# Fitting a nanobody to a DUF7344 domain

A lone tryptophan sits in one of the helices of the DUF7344 domain-containing protein from Haladaptatus sp. W1, the target of this design run. The site around it mixes nonpolar side chains with acidic and basic ones. The binder was a 126-residue nanobody. All structures and binding outcomes described here came from computation, and none was measured.

Target sequence: MTGRQTRESTIELAGRRDTTLSATMLFDVLASPHRRFILTHMSPENEITVDELARRLVIWETDRMVTDTVDENSHRIRTKLVHVHLPKLADKGLIDYDREQGTVVLRETEALDAIEQFLELTDHL

Starting nanobody: DVQLVESGGGLVQAGGSLRVSCAASGRTSRIGAMGWFRQAPGKEREFVAAISWSDGSTYYADSVKGRFTISRDSAKNTVYLQMNSLKPEDTAVYYCAAAPGYRISVRHFEELVDYWGQGTQVTVSS

This is the structural model for those sequences.
């Protein structure tokens, strides 16, 4: 299959659609600090519940915020995860999101590796 | 996947010292912190110490502060726990643990662990 036409092109297209990291799409995916957290602070190929992910996001927000606004809570974060962040990441193939079971798996992909390198170089990790 | 293998456990007399180590292998590039827990017979697993992979900052349980020192060798993906002034109540199975992420705060290590070792027995005799 190496160098073969359609099947390798499909694999390369999937990798290149994972490289839908065109500047516009990369910035859209990475615009949210919460989406950046999901992509950089989960163990790839390990299943985690939405509730546990929300809990970790609350911890992370508490660490990085030096603000008087403390009305952020796990319920608000969970709501944005379910309705905004997880669907967006799943649409790009970066995670598997099971809505019924409430579970998330970060997929180890070339796109994920590229995102990590980009965030490391720009010091946004 | 990340695999954690502990070594260095054993029997030591009260007041003595022992050093345990844990080597990480596999997909280690996403490890943000490593640390140690312990579990004595009939008790719940409790946090002991953690060290950040990014800046080497450390965090200790009150019960071991001043007696135990955690350190790392990032080139070998290895964490060490130097245990001094050992007491019989330090007798436990010591578990290595790892948490993912970049530049995470070690004070939250306990809440972020994803990987566990098999444990190594430390026995402190009177």
């Amino acid at each position: 299959m190496t160098g073969r036409q359609t099947r390798e092109s499909t694999i390369e297209l999937a990798g290149r659609r994972d490289t839908t990291l065109s500047a516009t799409m990369l910035f859209d995916v990475l615009a949210s600090p919460h989406r950046r957290f999901i992509l950089t602070h989960m163990s790839p190929e390990n299943e985690i519940t939405v509730d546990e992910l929300a809990r970790r996001l609350v911890i992370w927000e508490t660490d990085r915020m030096v603000t008087d606004t403390v009305d952020e809570n796990s319920h608000r974060i969970r709501t944005k995860l379910v309705h905004v962040h997880l669907p967006k990441l799943a649409d790009k193939g970066l995670i598997d999101y099971d809505r019924e079971q409430g579970t998330v798996v970060l997929r180890e992909t070339e796109a994920l590796d590229a995102i990590e390198q980009f965030l490391e170089l720009t010091d946004h990790l | 996947d990340v695999q954690l293998v502990e070594s260095g456990g054993g029997l030591v007399q009260a007041g003595g010292s022992l050093r345990v180590s844990c080597a990480a292998s596999g997909r280690t590039s996403r490890i943000g912190a490593m640390g140690w827990f312990r579990q004595a017979p009939g008790k719940e697993r409790e946090f002991v110490a953690a060290i950040s992979w990014s800046d080497g900052s450390t965090y200790y349980a009150d019960s071991v502060k001043g007696r135990f020192t955690i350190s790392r060798d990032s080139a070998k993906n290895t964490v060490y726990l130097q245990m001094n002034s050992l007491k019989p109540e330090d007798t436990a199975v010591y578990y290595c643990a790892a948490a993912p992420g970049y530049r995470i705060s070690v004070r939250h290590f306990e809440e972020l662990v994803d990987y566990w070792g098999q444990g190594t027995q430390v026995t402190v005799s009177s």

Numbering runs sequentially along each chain, without an antibody scheme. In the starting model, the binder's CDR1 arginines R27 and R30 formed salt bridges to target E116, while CDR3 lay along target H41, S43, R56 and I59 and reached D63 and D123. Each round mutated the best design so far and was compared with it.

## Round 1: R103S

Variant R103S behaved as a weaker binder in the prediction. In CDR3, R103 had formed a salt bridge with target D123. Serine hydrogen-bonded to target W60 and, through its backbone, to H41, but it was too short and uncharged to replace the bridge. That pairing probably mattered more than the new bonds.

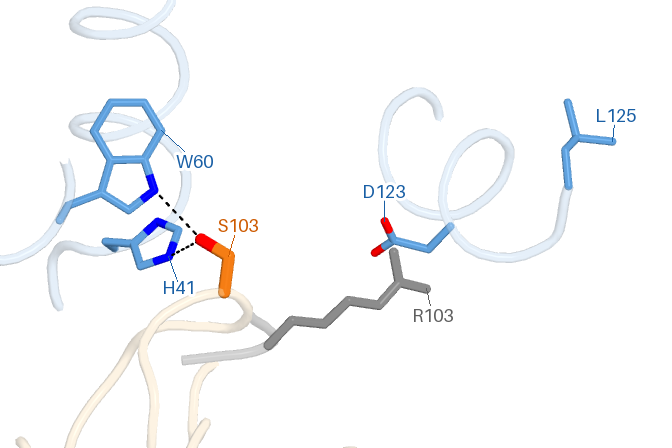
R103S near target H41, W60 and D123, with the old side chain gray, the new one orange and target residues blue. These views use one predicted model apiece and draw its polar contacts as dashes; the discussion ignores those that don't recur across predictions.

## Round 2: I104L+H108Q

I104L+H108Q was worth a look because it impaired predicted binding. Both isoleucine and leucine at 104 only grazed target H41. Glutamine at 108 kept the histidine's packing on target I59, added W60, and hydrogen-bonded to the backbone of both. Binder R27 lost its salt bridge to target E116, but the local contacts did not explain the decline.

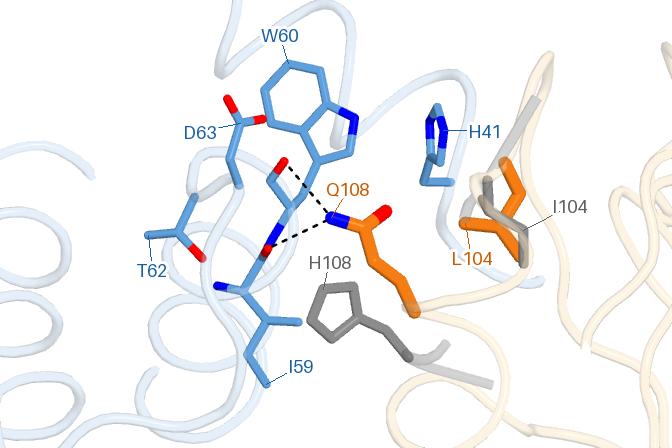
I104L+H108Q beside target H41, I59 and W60.

## Round 3: R107T+D114G

Predicted affinity for R107T+D114G fell sharply, and the model could not place the binder reliably. R107 had paired with target D63, while D114 had paired with target R56 and hydrogen-bonded to S43. Stripping both charges from CDR3 plausibly removed its anchors, though either mutation could have been responsible.

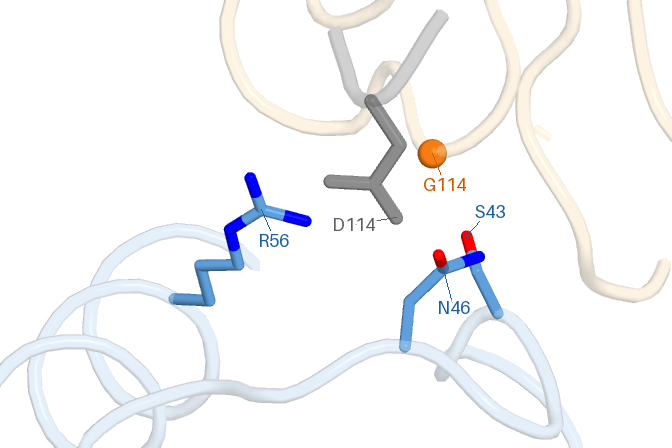
D114G with target S43, N46 and R56.

## Round 4: R27H+P100T

Variant R27H+P100T was modelled as a much poorer binder, with no dependable pose. R27 had formed salt bridges with target E108, D113 and E116, an acidic patch ill suited to a shorter, mostly neutral histidine. P100 had rested on target H41, M42 and S43, and its ring may also have stiffened CDR3. The two effects could not be separated.

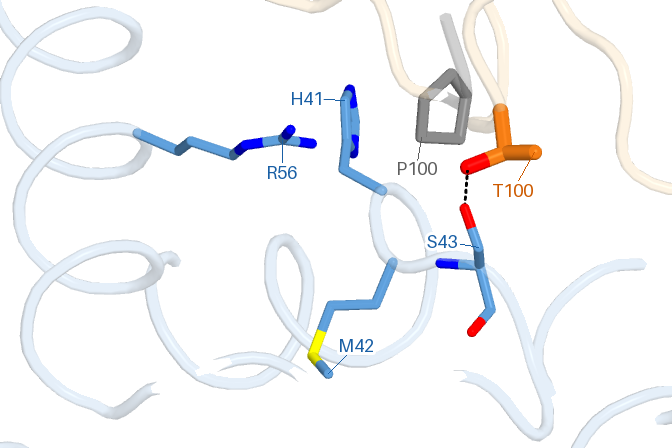
P100T with target H41, M42 and S43.

## Round 5: H108Q

H108Q alone merited attention because it improved predicted binding, and it was carried forward. Where histidine had simply packed on target I59, glutamine's flexible amide hydrogen-bonded to the backbone of I59 and W60, and the residue packed on W60. The pose shifted, bringing binder Y102 against target R36 and T40. This result suggested that I104L had been the liability in round 2.

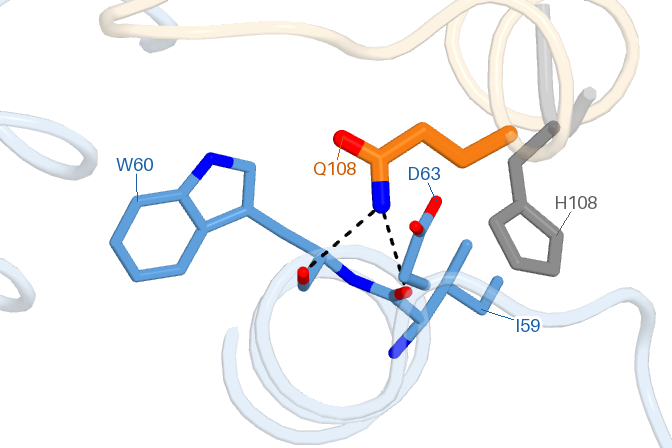
H108Q near target I59, W60 and D63, with the old binder laid onto the new pose.

## Round 6: Y102Q

Predicted affinity for Y102Q dropped steeply, leaving no trustworthy pose. Tyrosine had packed on target R36 while its backbone hydrogen-bonded to T40 and W60. Glutamine could in principle make the same backbone bonds, so the loss of the broad aromatic ring was the likelier cause.

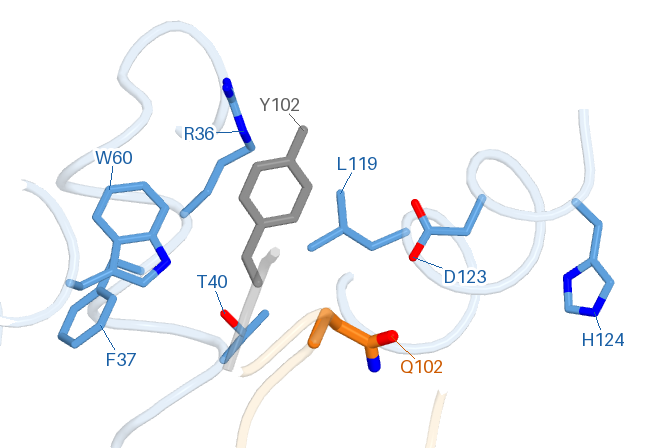
Y102Q among target R36, F37, T40 and W60.

## Round 7: P100L+Q108R

Variant P100L+Q108R came out as a severely compromised binder in the model, which found no convincing placement. P100 had packed on target H41 and bonded to it through its backbone, and Q108 had bonded to the target backbone at I59 and W60. Leucine may have loosened the loop, or arginine may have been too long for the amide's place.

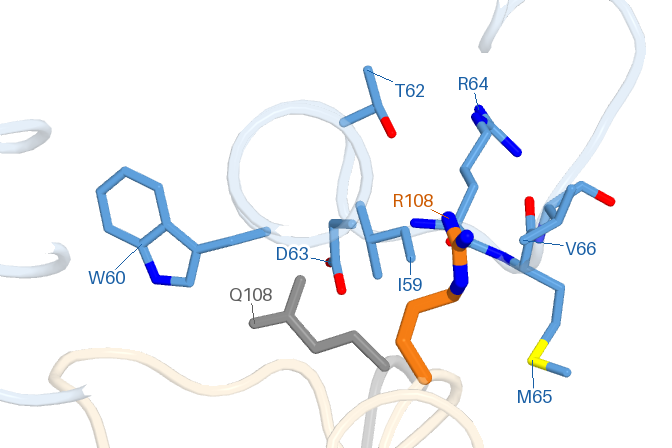
Q108R near target I59, W60 and D63, with the variant laid onto the earlier design's pose.

## Round 8: Y102W+D114N

Y102W+D114N deserved a look because it strengthened predicted binding, and both mutations were kept. Tryptophan retained the tyrosine's backbone bonds and extended its packing from target R36 to P33, T40 and W60. D114 had by then been only brushing target R56, whereas asparagine hydrogen-bonded to R56 and to the backbone of H41. A larger ring and an amide able to donate hydrogen bonds both offered plausible gains, and neither was tested alone.

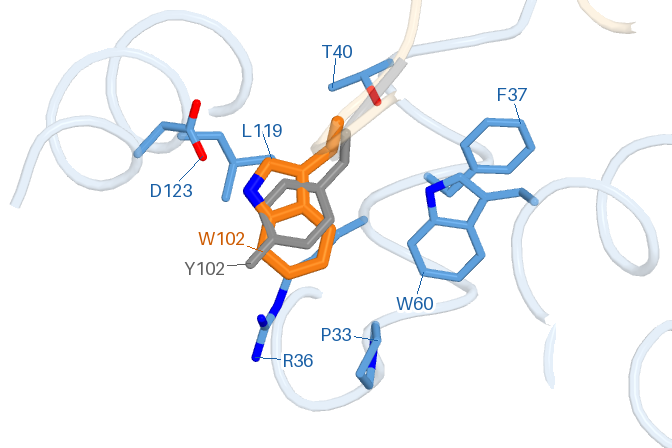
Y102W among target P33, R36, T40 and W60.

## Round 9: W102R+L112F

Predicted affinity for W102R+L112F went far down. Arginine at 102 formed a salt bridge with target D123 but gave up the tryptophan's packing on P33, R36, T40 and W60. Binder L112 had nestled among target F37, H41, R56 and I59, and phenylalanine there traded H41 for W60. A new charge pair apparently could not offset the altered packing.

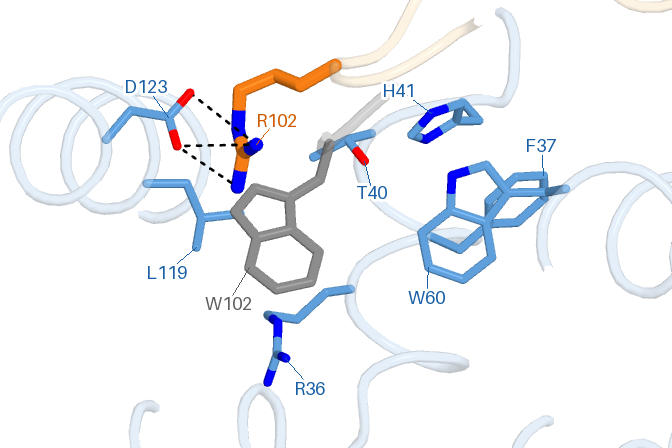
W102R with target R36, T40, W60 and D123.

## Round 10: Y59F+N114D

Variant Y59F+N114D behaved as a far weaker binder in the model. In CDR2, Y59 had scarcely reached target M65, and phenylalanine made no lasting contact. Aspartate at 114 paired with target R56 and bonded to S43 but lost the bond to the H41 backbone, while binder W102 came off target P33 and R36. This hinted that the amide was preferable to the charge, although Y59F could not be excluded.

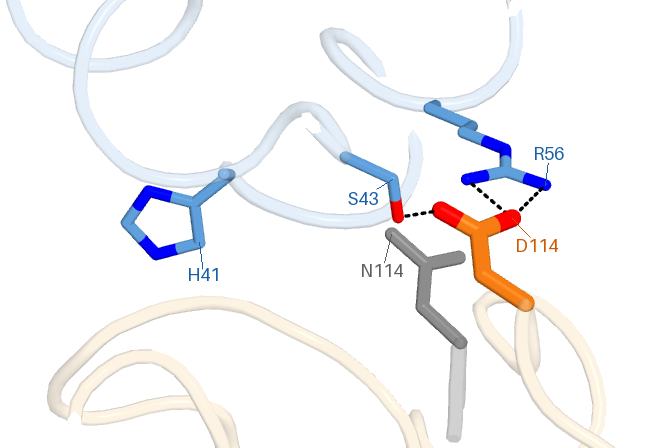
N114D with target H41, S43 and R56.

## Round 11: W102L+N114Q

W102L+N114Q was instructive because it reduced predicted binding. The pose shifted, and leucine at 102 packed on target T40, E116 and L125, away from P33, R36 and W60. Glutamine at 114, one carbon longer than asparagine, lost the hydrogen bonds to target H41 and R56. Shape and reach seemed to matter even when the general chemistry was preserved.

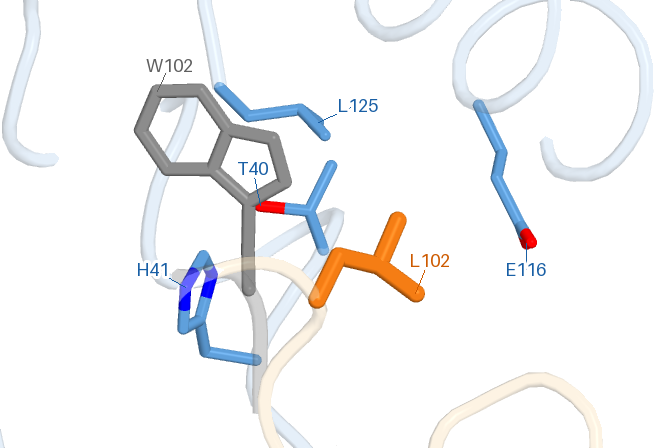
W102L near target T40, E116 and L125, with the old binder laid onto the new pose.

## Round 12: S29R+R30M

Predicted affinity for S29R+R30M went up, and the pair was carried forward. In CDR1, S29 had hardly touched the target, but arginine formed salt bridges with target D113 and E120 and packed on E116 and Q117. Methionine at 30 gave up the arginine's bridge to target E116 and its bonds to the T40 and M42 backbone, packing instead on T40, L119 and E120. The loop thus offered both a charge to the acids and a nonpolar chain to L119, and either could have helped.

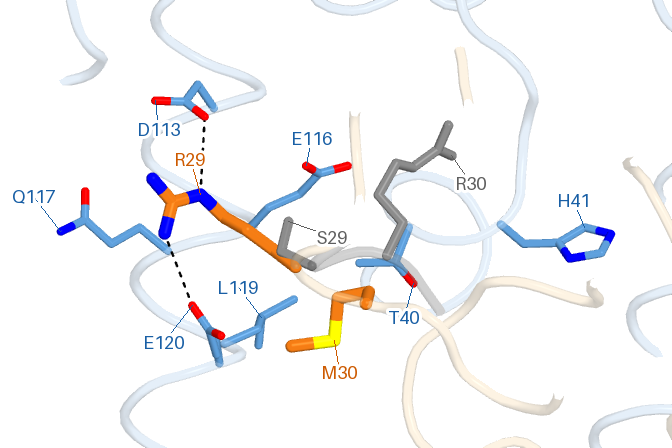
S29R+R30M with target T40, D113, E116, L119 and E120.

## Round 13: M30R+P100L

Variant M30R+P100L was predicted to bind less well. Arginine at 30 regained the bridge to target E116 but left L119 and E120, and binder R29 lost its bridge to target D113. Leucine at 100 kept the backbone bond to target H41 and added packing there. The contacts pointed toward position 30, though a cost from losing proline's rigidity remained possible.

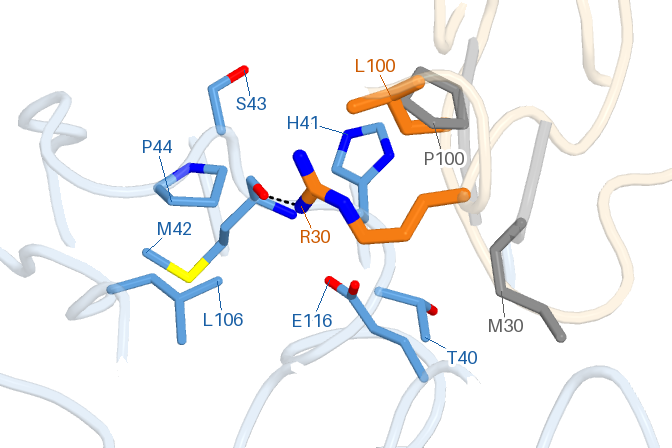
M30R+P100L with target T40, H41, M42, P44 and E116.

## Round 14: S105N+E111R

S105N+E111R was worth noting because it left predicted binding about where it was, and it was not kept. Asparagine at 105 lost the serine's hydrogen bond to target D63. Arginine at 111 packed on target I59 just as glutamate had. Unless the effects cancelled, neither that bond nor the charge at 111 counted for much.

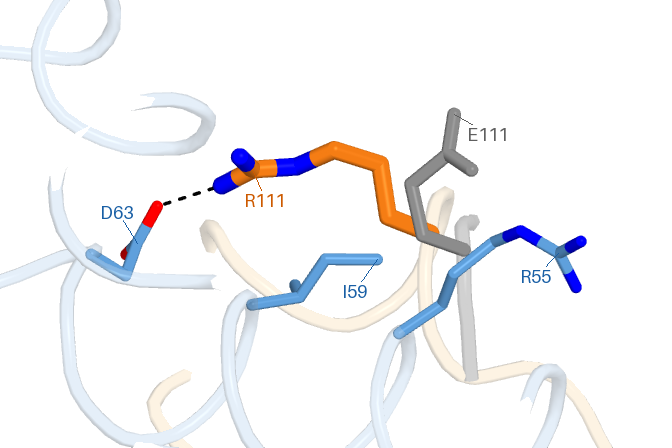
E111R beside target R55, I59 and D63.

## Round 15: M30R+L112M

Predicted affinity for M30R+L112M fell a long way. Arginine at 30 again exchanged packing on target L119 and E120 for the E116 bridge and bonds to the target backbone. Methionine at 112 kept the leucine's contacts with target F37, R56, I59 and W60 but lost H41. The drop exceeded that of round 13, casting suspicion on L112M without isolating it.

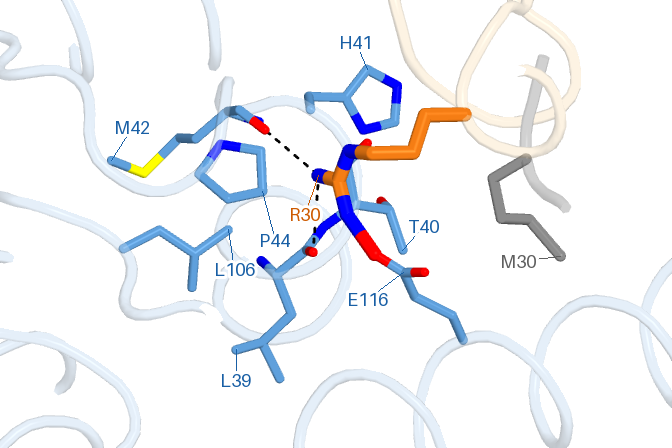
M30R with target L39, T40, M42 and E116.

## Round 16: G101A+L112M

Variant G101A+L112M behaved as a much weaker binder in the prediction. G101 had only skimmed target T40 and H41, and alanine packed on H41. Methionine at 112 again lost H41, and binder I104 came away from target F37. Every replacement of L112 had shed H41 and accompanied a large decline, suggesting that leucine's branched shape fitted best, though each came with a second mutation.

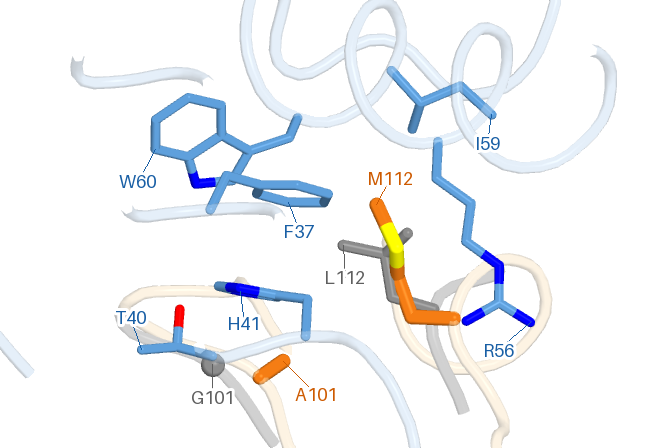
G101A+L112M among target F37, H41, R56, I59 and W60.

## Round 17: R29S+M30I

R29S+M30I repaid a look because it hardly moved predicted binding, and it was not retained. Serine at 29 lost the bridges to target D113 and E120 but still packed on E120. Isoleucine at 30 packed on target T40 and E116 instead of T40, L119 and E120. The gain in round 12 may therefore have owed more to a nonpolar residue at 30 than to the bridges or to L119 itself.

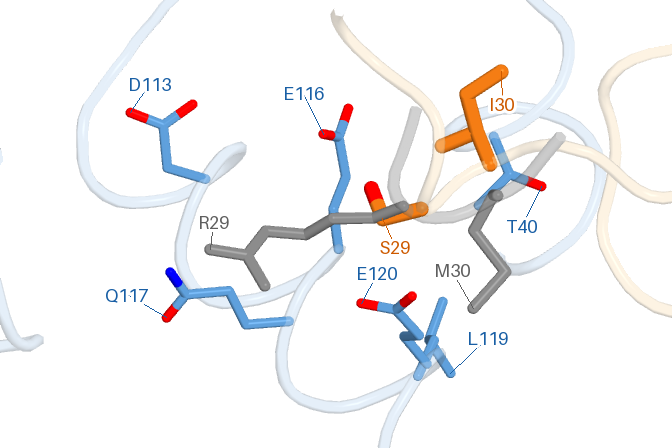
R29S+M30I with target T40, D113, E116 and E120.

## Round 18: E111F

Predicted affinity for E111F stayed about the same, and the mutation was not adopted. Phenylalanine kept the glutamate's packing on target I59 and also reached M65. With acidic, basic and aromatic residues all accommodated, this position appeared to ask only for something to rest on I59.

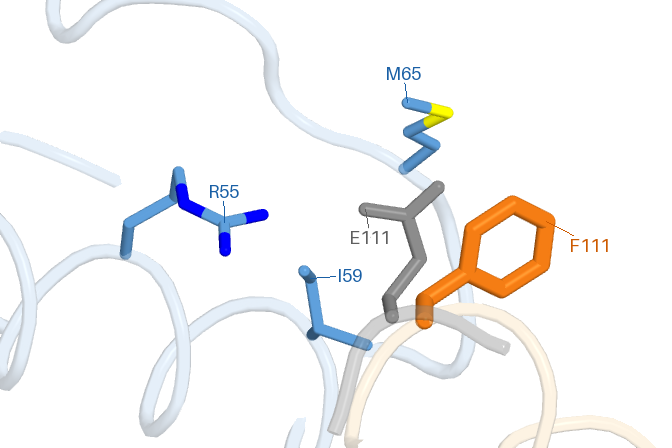
E111F beside target R55, I59 and M65.

## The final design

The best design overall came from round 12 and carried S29R+R30M+Y102W+H108Q+D114N. It was predicted to bind far better than the starting nanobody, with a confidently modelled interface.

Final nanobody: DVQLVESGGGLVQAGGSLRVSCAASGRTRMIGAMGWFRQAPGKEREFVAAISWSDGSTYYADSVKGRFTISRDSAKNTVYLQMNSLKPEDTAVYYCAAAPGWRISVRQFEELVNYWGQGTQVTVSS

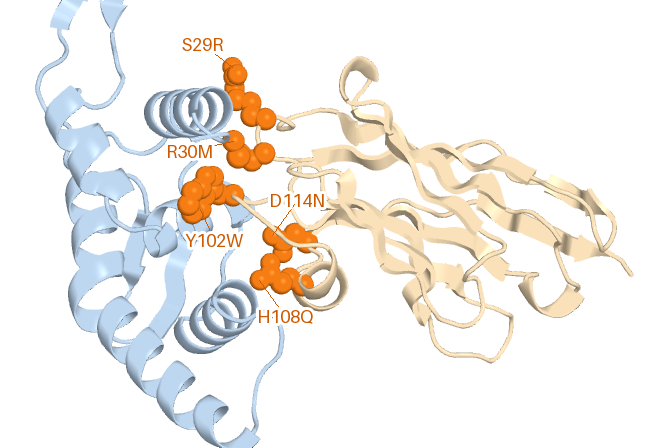
The whole final complex, with the target pale blue, the binder pale orange and side chains that differ from the start shown as orange spheres.

## What this target wants

The predictions favored a CDR3 built around a large aromatic at binder 102, where tryptophan covered target P33, R36, T40, W60 and L119. They also favored leucine at 112 against target F37, H41, R56, I59 and W60, with isoleucine kept at 104 beside target F37. Neutral amides suited the target's accessible backbone: glutamine at binder 108 for I59 and W60, and asparagine at binder 114 for H41, with a further bond to R56.

Around that core, the models favored arginine at binder 103 for target D123 and a nonpolar residue at binder 30 against target T40. Binder R27 and R107, paired with target E116 and D63, seemed worth keeping, as did P100 and G101, although these were only changed in pairs. Binder positions 29, 105 and 111 looked more forgiving.

The predictions argued against non-aromatic residues at 102, against reshaping L112, and against trading packing or well-placed amides for charge. Variants with new salt bridges at 30, 102 or 114 all fared worse in the models, so an added charge pair was a poor guide unless the surrounding fit survived.